Interviewer: A tyrosine, one helical turn from the chain's only phenylalanine, marks the site on our target, a Streptomyces response regulator transcription factor.

The target reads: MSQPTPEAEGEATAAPRPLTPRQRALLLLVAAGGTNASIGRALGIQPATVAGRLGLIYDWLGVPDRASALAFAIYRGEITPADLGRIYGDR

The starting minibinder reads: SEEEREEARRLRREYLRLFERAIERYRREAERTGSRRAERKFRLYSRLREAMIRYADGESLALLLLGIYRMGLSSEEEVAVYLLAFLRVINAR

In silico complex, binder last:
């Protein structure tokens, strides 16, 4: 169950807020090496829309870029070894 | 926090040693046997070691290493999965 209710509150020192399933899916595409263009093609949206959605994720997480967003999501447990194992696990 | 940054620096040293041992192991295996798998592993862990050195001052690497540690991951294969994801993200711009 995604629960966005806490996302709007006391963010400076608040407990970790979960990414929405849509935001998490977007970060997984980034972790797979997706560019804004390739992600846009996969999702049927323009690259500028992808960039905008990623920017909202960065603001939400308090990080400046996509590498920091990935690292922070991993640090918070939002992206797991199983998620990355599916991307890289047959190598 | 400064405590987290200090812990991340400690973890980076530990993971560097982990990869250095893996690199040496696969180098010897590749030289002894001609194994293509061992050669690929040698190259992989060499790239990952260089990435940890290149990005040592970055907050994103520090967060990544803290996350790896928090999940209890310790094998070179487990750590490598996360560093590969990190490198792909950096290279994708």
């Amino acid at each position: 169950m995604s629960q966005p209710t806490p996302e709007a509150e006391g963010e400076a020192t608040a407990a970790p807020r979960p990414l929405t399933p849509r935001q998490r899916a977007l970060l997984l595409l980034v972790a797979a090496g997706g560019t804004n263009a390739s992600i846009g093609r996969a999702l049927g949206i323009q690259p500028a829309t992808v960039a905008g959605r990623l920017g909202l994720i960065y603001d939400w997480l308090g990080v400046p870029d996509r590498a920091s967003a990935l690292a922070f999501a991993i640090y918070r447990g939002e992206i797991t070894p199983a998620d990355l194992g599916r991307i890289y696990g047959d190598r | 926090s400064e405590e987290e940054r200090e812990e991340a620096r400690r973890l980076r040293r530990e993971y560097l040693r982990l990869f250095e041992r893996a690199i040496e192991r696969y180098r010897r295996e590749a030289e002894r046997t001609g194994s293509r798998r061992a050669e690929r592993k040698f190259r992989l862990y060499s790239r990952l070691r260089e990435a940890m050195i290149r990005y040592a001052d970055g907050e994103s690497l520090a967060l990544l290493l803290l996350g790896i540690y928090r999940m209890g991951l310790s094998s070179e294969e487990e750590v490598a999965v996360y560093l590969l994801a990190f490198l792909r993200v950096i290279n994708a711009r």

Designer: All structures and outcomes here are model predictions, with nothing measured. The starting binder, our first parent, has no reliable docking position, so its residues have no assignable contacts.

Interviewer: What does L63N/L64F/A92E do, in helix 3 and the tail?

Designer: Predicted binding is reduced. The mutant also lacks a dependable placement, leaving the cause unclear.

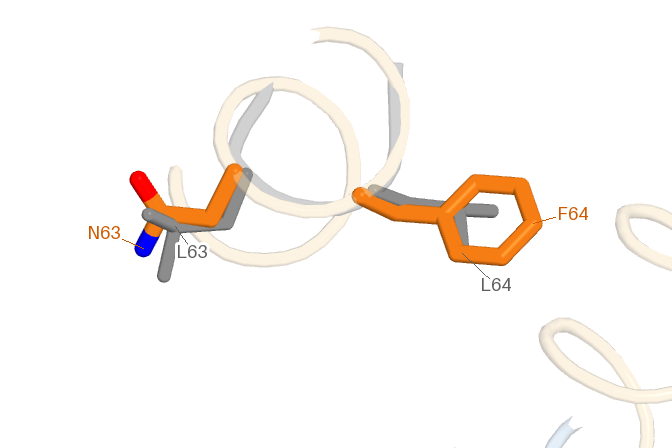
L63N/L64F, old binder overlaid on the new pose, with old side chains gray and new ones orange; target residues, blue elsewhere, are too distant to draw. Dashes in these pictures mark polar contacts in a single prediction; the text counts only contacts that most of the models share.

Interviewer: And L63A/L66E/L84N, replacing three leucines in helices 3 and 4?

Designer: Predicted affinity decreases. Docking stays uncertain, though losing so much hydrophobic surface may hurt.

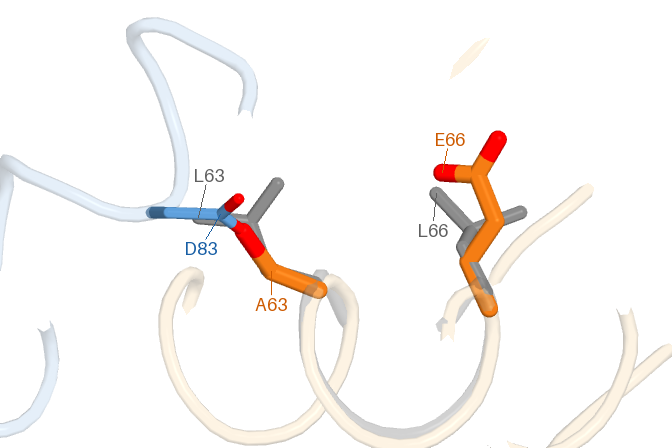
L63A/L66E with target Asp83, old binder overlaid on the new pose.

Interviewer: R70Y/L84F/A85L, in the same helices?

Designer: It is predicted to bind more weakly. These more hydrophobic side chains bring no trustworthy interface.

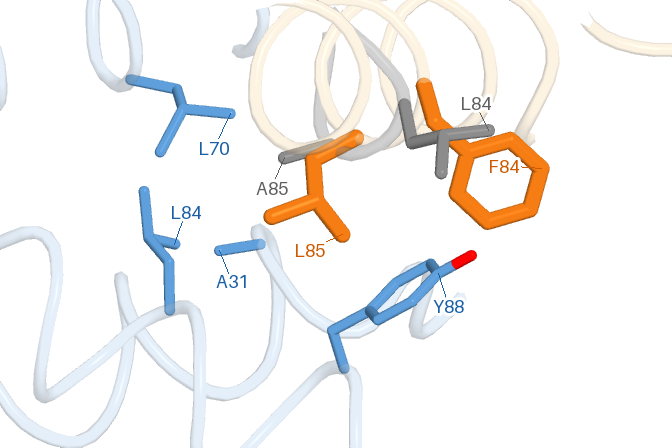
A85L/L84F with target Ala31, Leu70, Leu84 and Tyr88.

Interviewer: What about R70Y/Y82F/R93E, which removes two positive charges and a hydroxyl?

Designer: That gives a predicted loss, with no credible contacts to explain it.

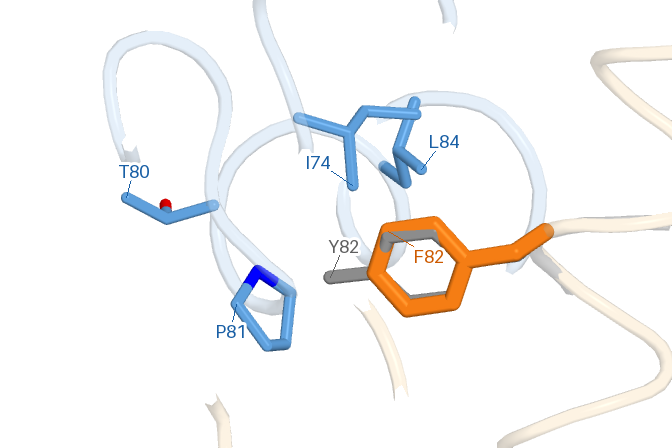
Y82F with target Ile74, Thr80, Pro81 and Leu84.

Interviewer: G67A/A92L/R93K, in helix 3 and the tail?

Designer: Predicted binding is reduced, and the placement remains unresolved.

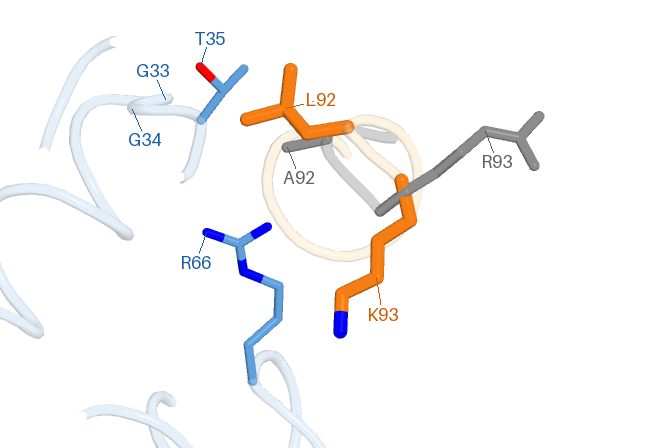
A92L/R93K with target Gly33, Gly34, Thr35 and Arg66.

Interviewer: L63A/L66F/R88W shrinks one side chain and adds two aromatics. The result?

Designer: Predicted affinity falls, again without a convincing complex.

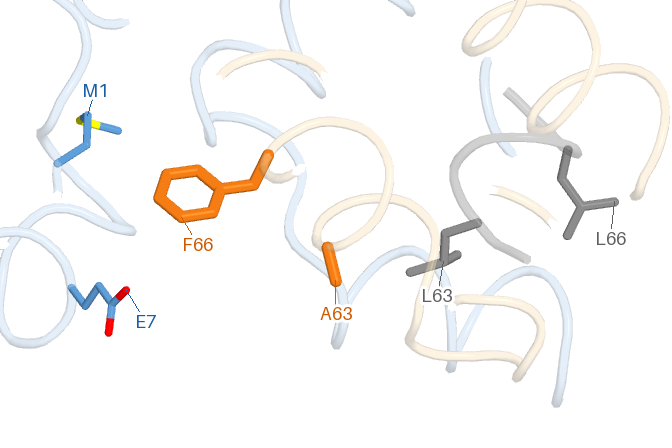
L63A/L66F with target Met1 and Glu7, old binder overlaid on the new pose.

Interviewer: L66I/L73Q/Y82D, spanning helix 3, the following loop and helix 4?

Designer: It is predicted to bind more weakly. Docking is unsettled, so I can't single out a substitution.

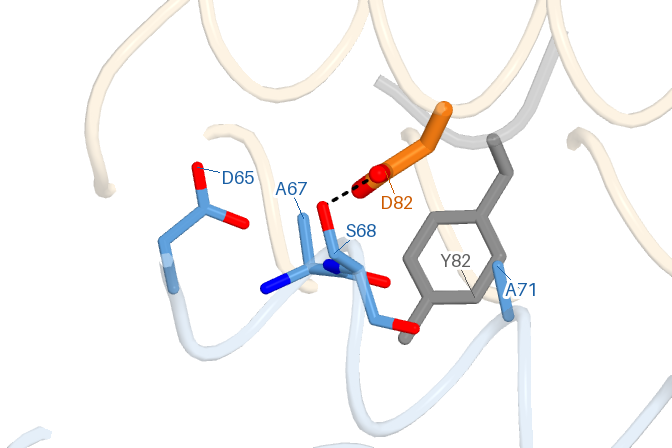
Y82D with target Asp65, Ala67, Ser68 and Ala71, old binder overlaid on the new pose.

Interviewer: And L63I/Y82F/V89A, in helices 3 and 4?

Designer: Predicted affinity increases greatly, and this becomes the parent, now with a defined interface. Binder Ile63 rests against target Ala71, Phe72 and Tyr75. Binder Phe82 nestles among target Ile74, Thr80, Pro81 and Leu84, while binder Ala89 meets target Ala67. Dropping the hydroxyl plausibly suits that largely nonpolar pocket, and a small alanine may let the helices approach closely. Still, Y82F also appears in an earlier predicted loss, so the credit belongs to the combination.

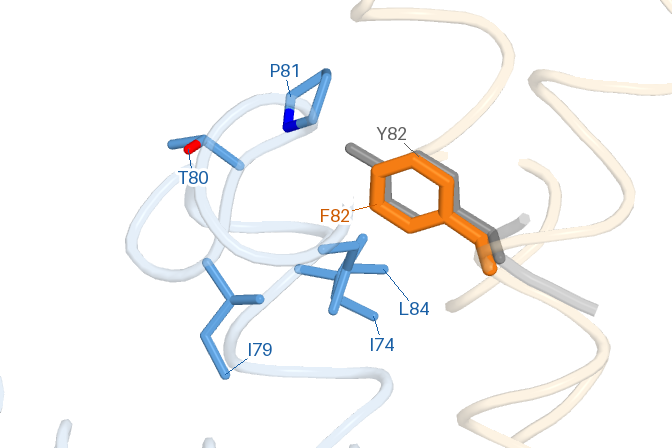
Y82F with target Ile74, Ile79, Thr80, Pro81 and Leu84.

Interviewer: What about E59P/I90N/R93H?

Designer: In the parent, Glu59 has no stable partner, Ile90 touches target Ala67, and Arg93 grazes target Asn36 and Arg66. Predicted binding is improved, making this the new parent. Binder Pro59 makes no lasting contact, Asn90 keeps the old one, and His93 forms a backbone-to-backbone hydrogen bond with target Asn36. That bond may anchor the tail, although it doesn't inherently require histidine. The gain comes despite binder Phe86 leaving target Ala71 and binder Arg70 losing a hydrogen bond to target Tyr75.

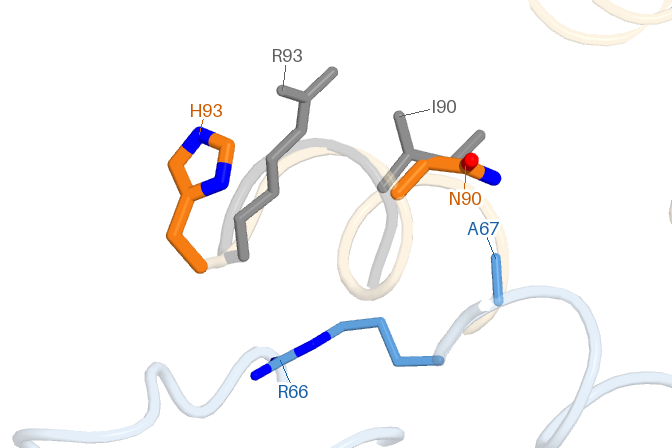
R93H/I90N with target Arg66 and Ala67.

Interviewer: E77R/V81P/A85V, all in helix 4?

Designer: Binder Glu77 has no regular partner, Val81 contacts target Leu84 and Tyr88, and Ala85 contacts target Ala31 and Leu84. The predicted loss is large. Binder Pro81 loses the tyrosine, though Val85 picks it up. Further along, binder Arg88 loses its hydrogen bond to target Ala32's backbone, and binder Ala92 leaves target Thr35. Proline and extra bulk may shift the helix.

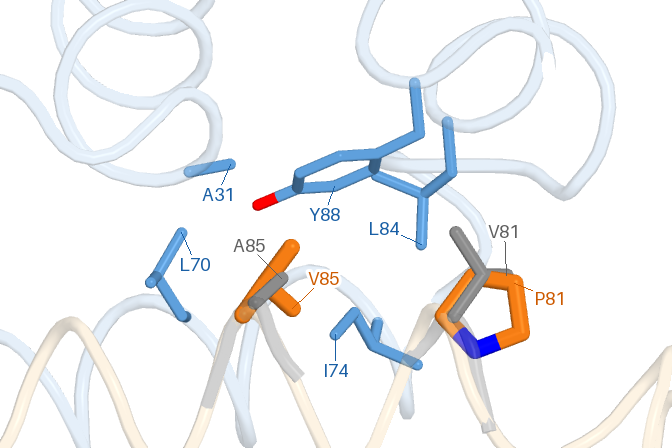
A85V/V81P with target Ala31, Leu70, Ile74, Leu84 and Tyr88.

Interviewer: I63M/F82W/H93Y?

Designer: Binder Ile63 and Phe82 occupy their hydrophobic patches, and His93 bonds to target Asn36. This mutant is predicted to bind much more weakly. Binder Met63 keeps the same partners and Trp82 adds target Ile79, but Tyr93 merely brushes target Arg66. The tail's hydrogen bond disappears, as does binder Arg88's. The larger rings perhaps displace neighboring contacts.

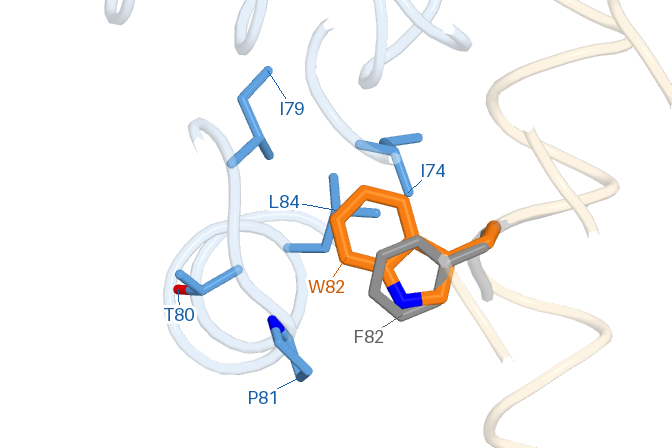
F82W with target Ile74, Ile79, Thr80, Pro81 and Leu84.

Interviewer: How does E4V/I63F/A92Y fare?

Designer: Binder Glu4, in helix 1, skims target Tyr75, Ile63 touches target Ala71, Phe72 and Tyr75, and Ala92 touches target Thr35. Predicted affinity drops sharply. Binder Val4 has no persistent contact, and Phe63 loses the alanine, suggesting a ring fits less snugly. Binder Tyr92 keeps its contact and adds a backbone hydrogen bond to target Arg66, evidently without compensating.

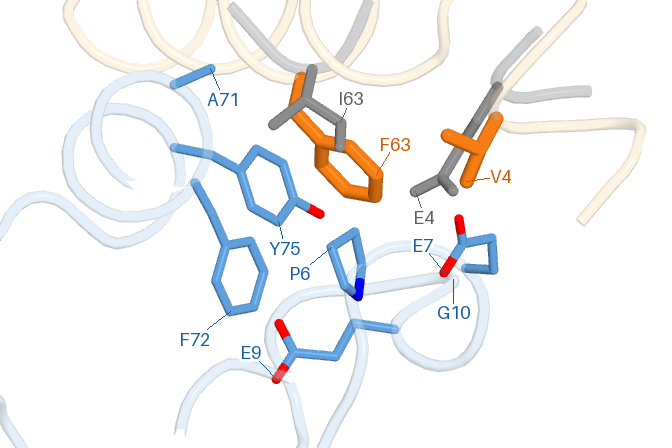
I63F/E4V with target Glu7, Ala71, Phe72 and Tyr75.

Interviewer: S1M/G67M/A92Q?

Designer: Binder Ser1 has no consistent partner, Gly67 lies just within reach of target Tyr75, and Ala92 sits on target Thr35. Predicted binding is greatly reduced. No reliable docking survives, possibly because longer side chains crowd positions 67 and 92.

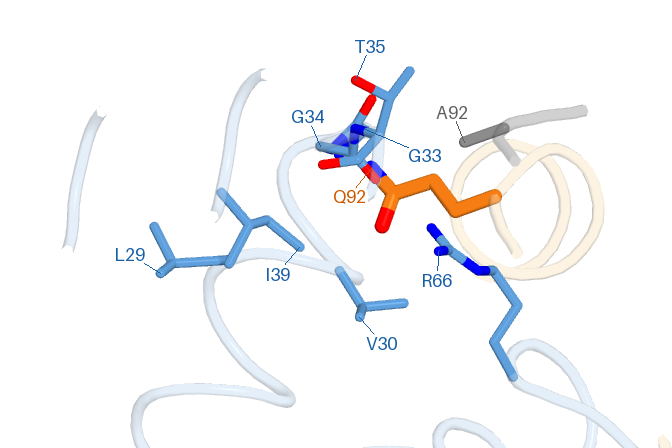
A92Q with target Gly33, Gly34, Thr35 and Arg66, mutant overlaid on the parent's pose.

Interviewer: Y55P/V81N/N90V?

Designer: Binder Tyr55, in helix 2, has no stable target contact, Val81 meets target Leu84 and Tyr88, and Asn90 meets target Ala67. Predicted affinity decreases. The replacements keep those partners, but binder Ala92 leaves target Thr35, and binder Asp57 nears the similarly charged target Asp65. That repulsion, a helix-straining proline or a polar Asn81 on a hydrophobic patch could each contribute.

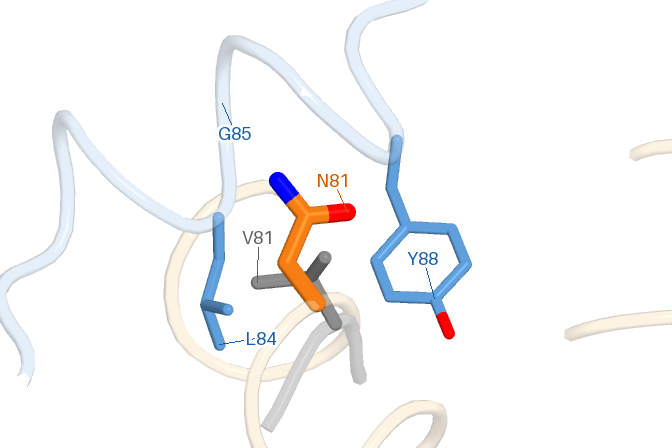
V81N with target Leu84, Gly85 and Tyr88.

Interviewer: And I63V/R70K/A89R?

Designer: Binder Ile63 covers its three-residue patch, Arg70 lies against target Tyr75 and hydrogen-bonds to its backbone, and Ala89 faces target Ala67. There is a large predicted loss, and the placement becomes uncertain. Arginine may be too big for position 89, while valine and lysine may preserve less of the parent's packing.

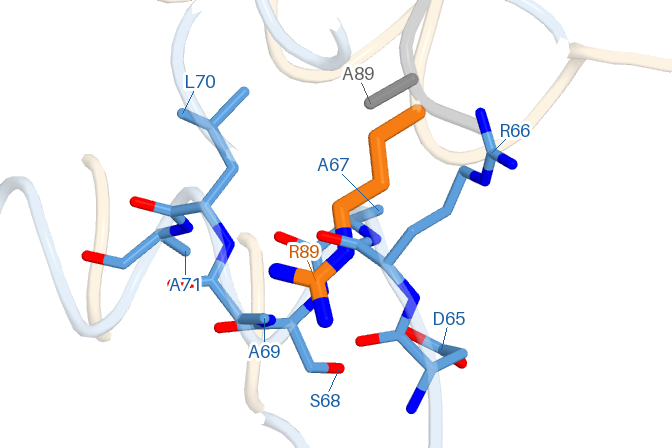
A89R with target Arg66, Ala67, Ser68 and Leu70, mutant overlaid on the parent's pose.

Interviewer: L64V/L66I/R88L?

Designer: Binder Leu64 touches target Ala71 and Ile74, and Leu66 touches target Tyr75. Binder Arg88 lies against target Gly33 and Tyr88 while bonding to Ala32's backbone. The mutant is predicted to bind far more weakly. Binder Ile66 and Leu88 retain their packing, but leucine's side chain cannot hydrogen-bond, and Val64 no longer reaches target Ile74. Both losses probably matter, and a new hydrogen bond from binder Ser60 to target Ser68 doesn't offset them.

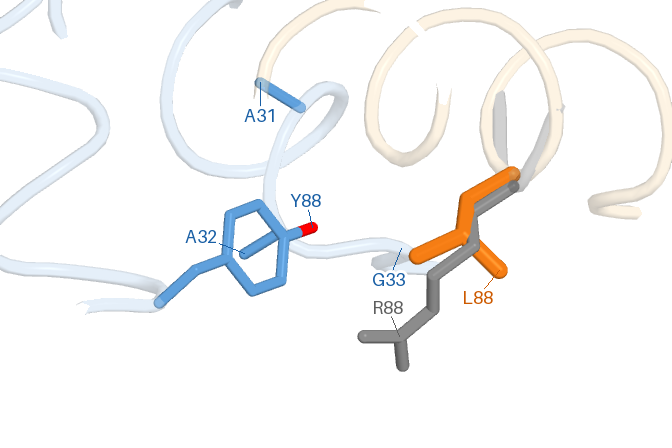
R88L with target Ala31, Ala32, Gly33 and Tyr88.

Interviewer: What about K41R/A85M/A89D?

Designer: Binder Lys41, in helix 2, grazes target Arg91, Ala85 fits against target Ala31 and Leu84, and Ala89 against target Ala67. Predicted affinity decreases steeply, leaving no dependable pose. Methionine may overfill one close contact, while aspartate may bury a charge in the other.

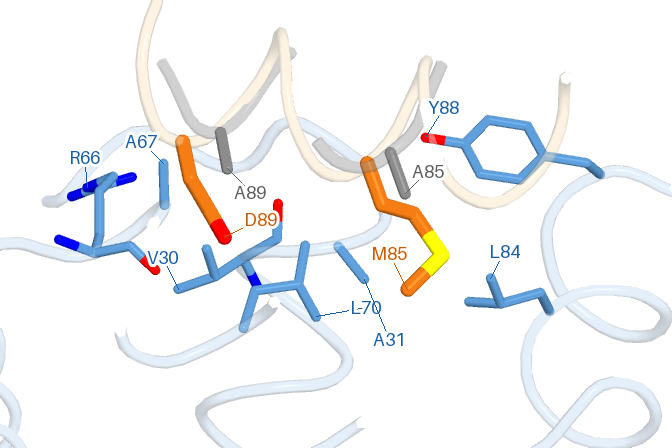
A85M/A89D with target Ala31, Arg66, Ala67 and Leu84, mutant overlaid on the parent's pose.

Interviewer: Which design is best overall?

Designer: The one combining L63I/Y82F/V89A with E59P/I90N/R93H. It has a confidently modelled interface and is predicted to bind far more tightly than the start.

Its sequence is: SEEEREEARRLRREYLRLFERAIERYRREAERTGSRRAERKFRLYSRLREAMIRYADGPSLAILLLGIYRMGLSSEEEVAVFLLAFLRANNAH

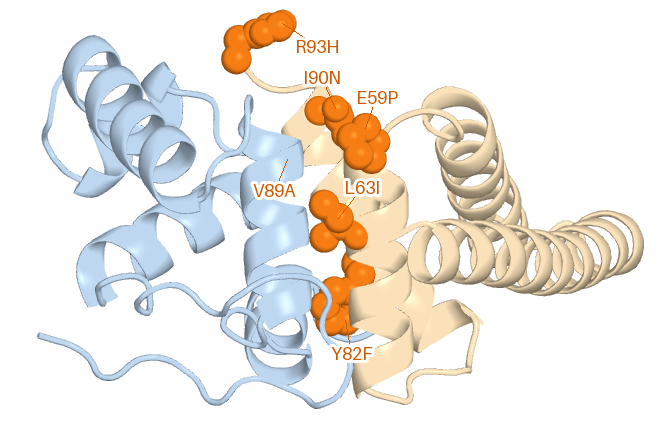
The whole complex, target pale blue and binder pale orange, with side chains differing from the start as orange spheres.

Interviewer: So what does this target want?

Designer: The predictions favor closely fitted hydrophobic packing from two binder helices. On helix 3, that means Ile63, Leu64 and Leu66 against the target's Ala71, Phe72, Ile74 and Tyr75. On helix 4, it means Phe82 in the pocket formed by target Ile74, Thr80, Pro81 and Leu84, with binder Val81 beside target Leu84 and Tyr88. Small side chains are favored at binder positions 67, 85, 89 and 92.

Around that packing, they favor hydrogen bonds to the target's backbone, from binder Arg70 to Tyr75, binder Arg88 to Ala32, and the binder's last residue to Asn36. They disfavor bulk or charge at the small positions, larger rings at 63 and 82, and proline or asparagine at 81. Since the substitutions all come in groups, each single-position preference remains an inference.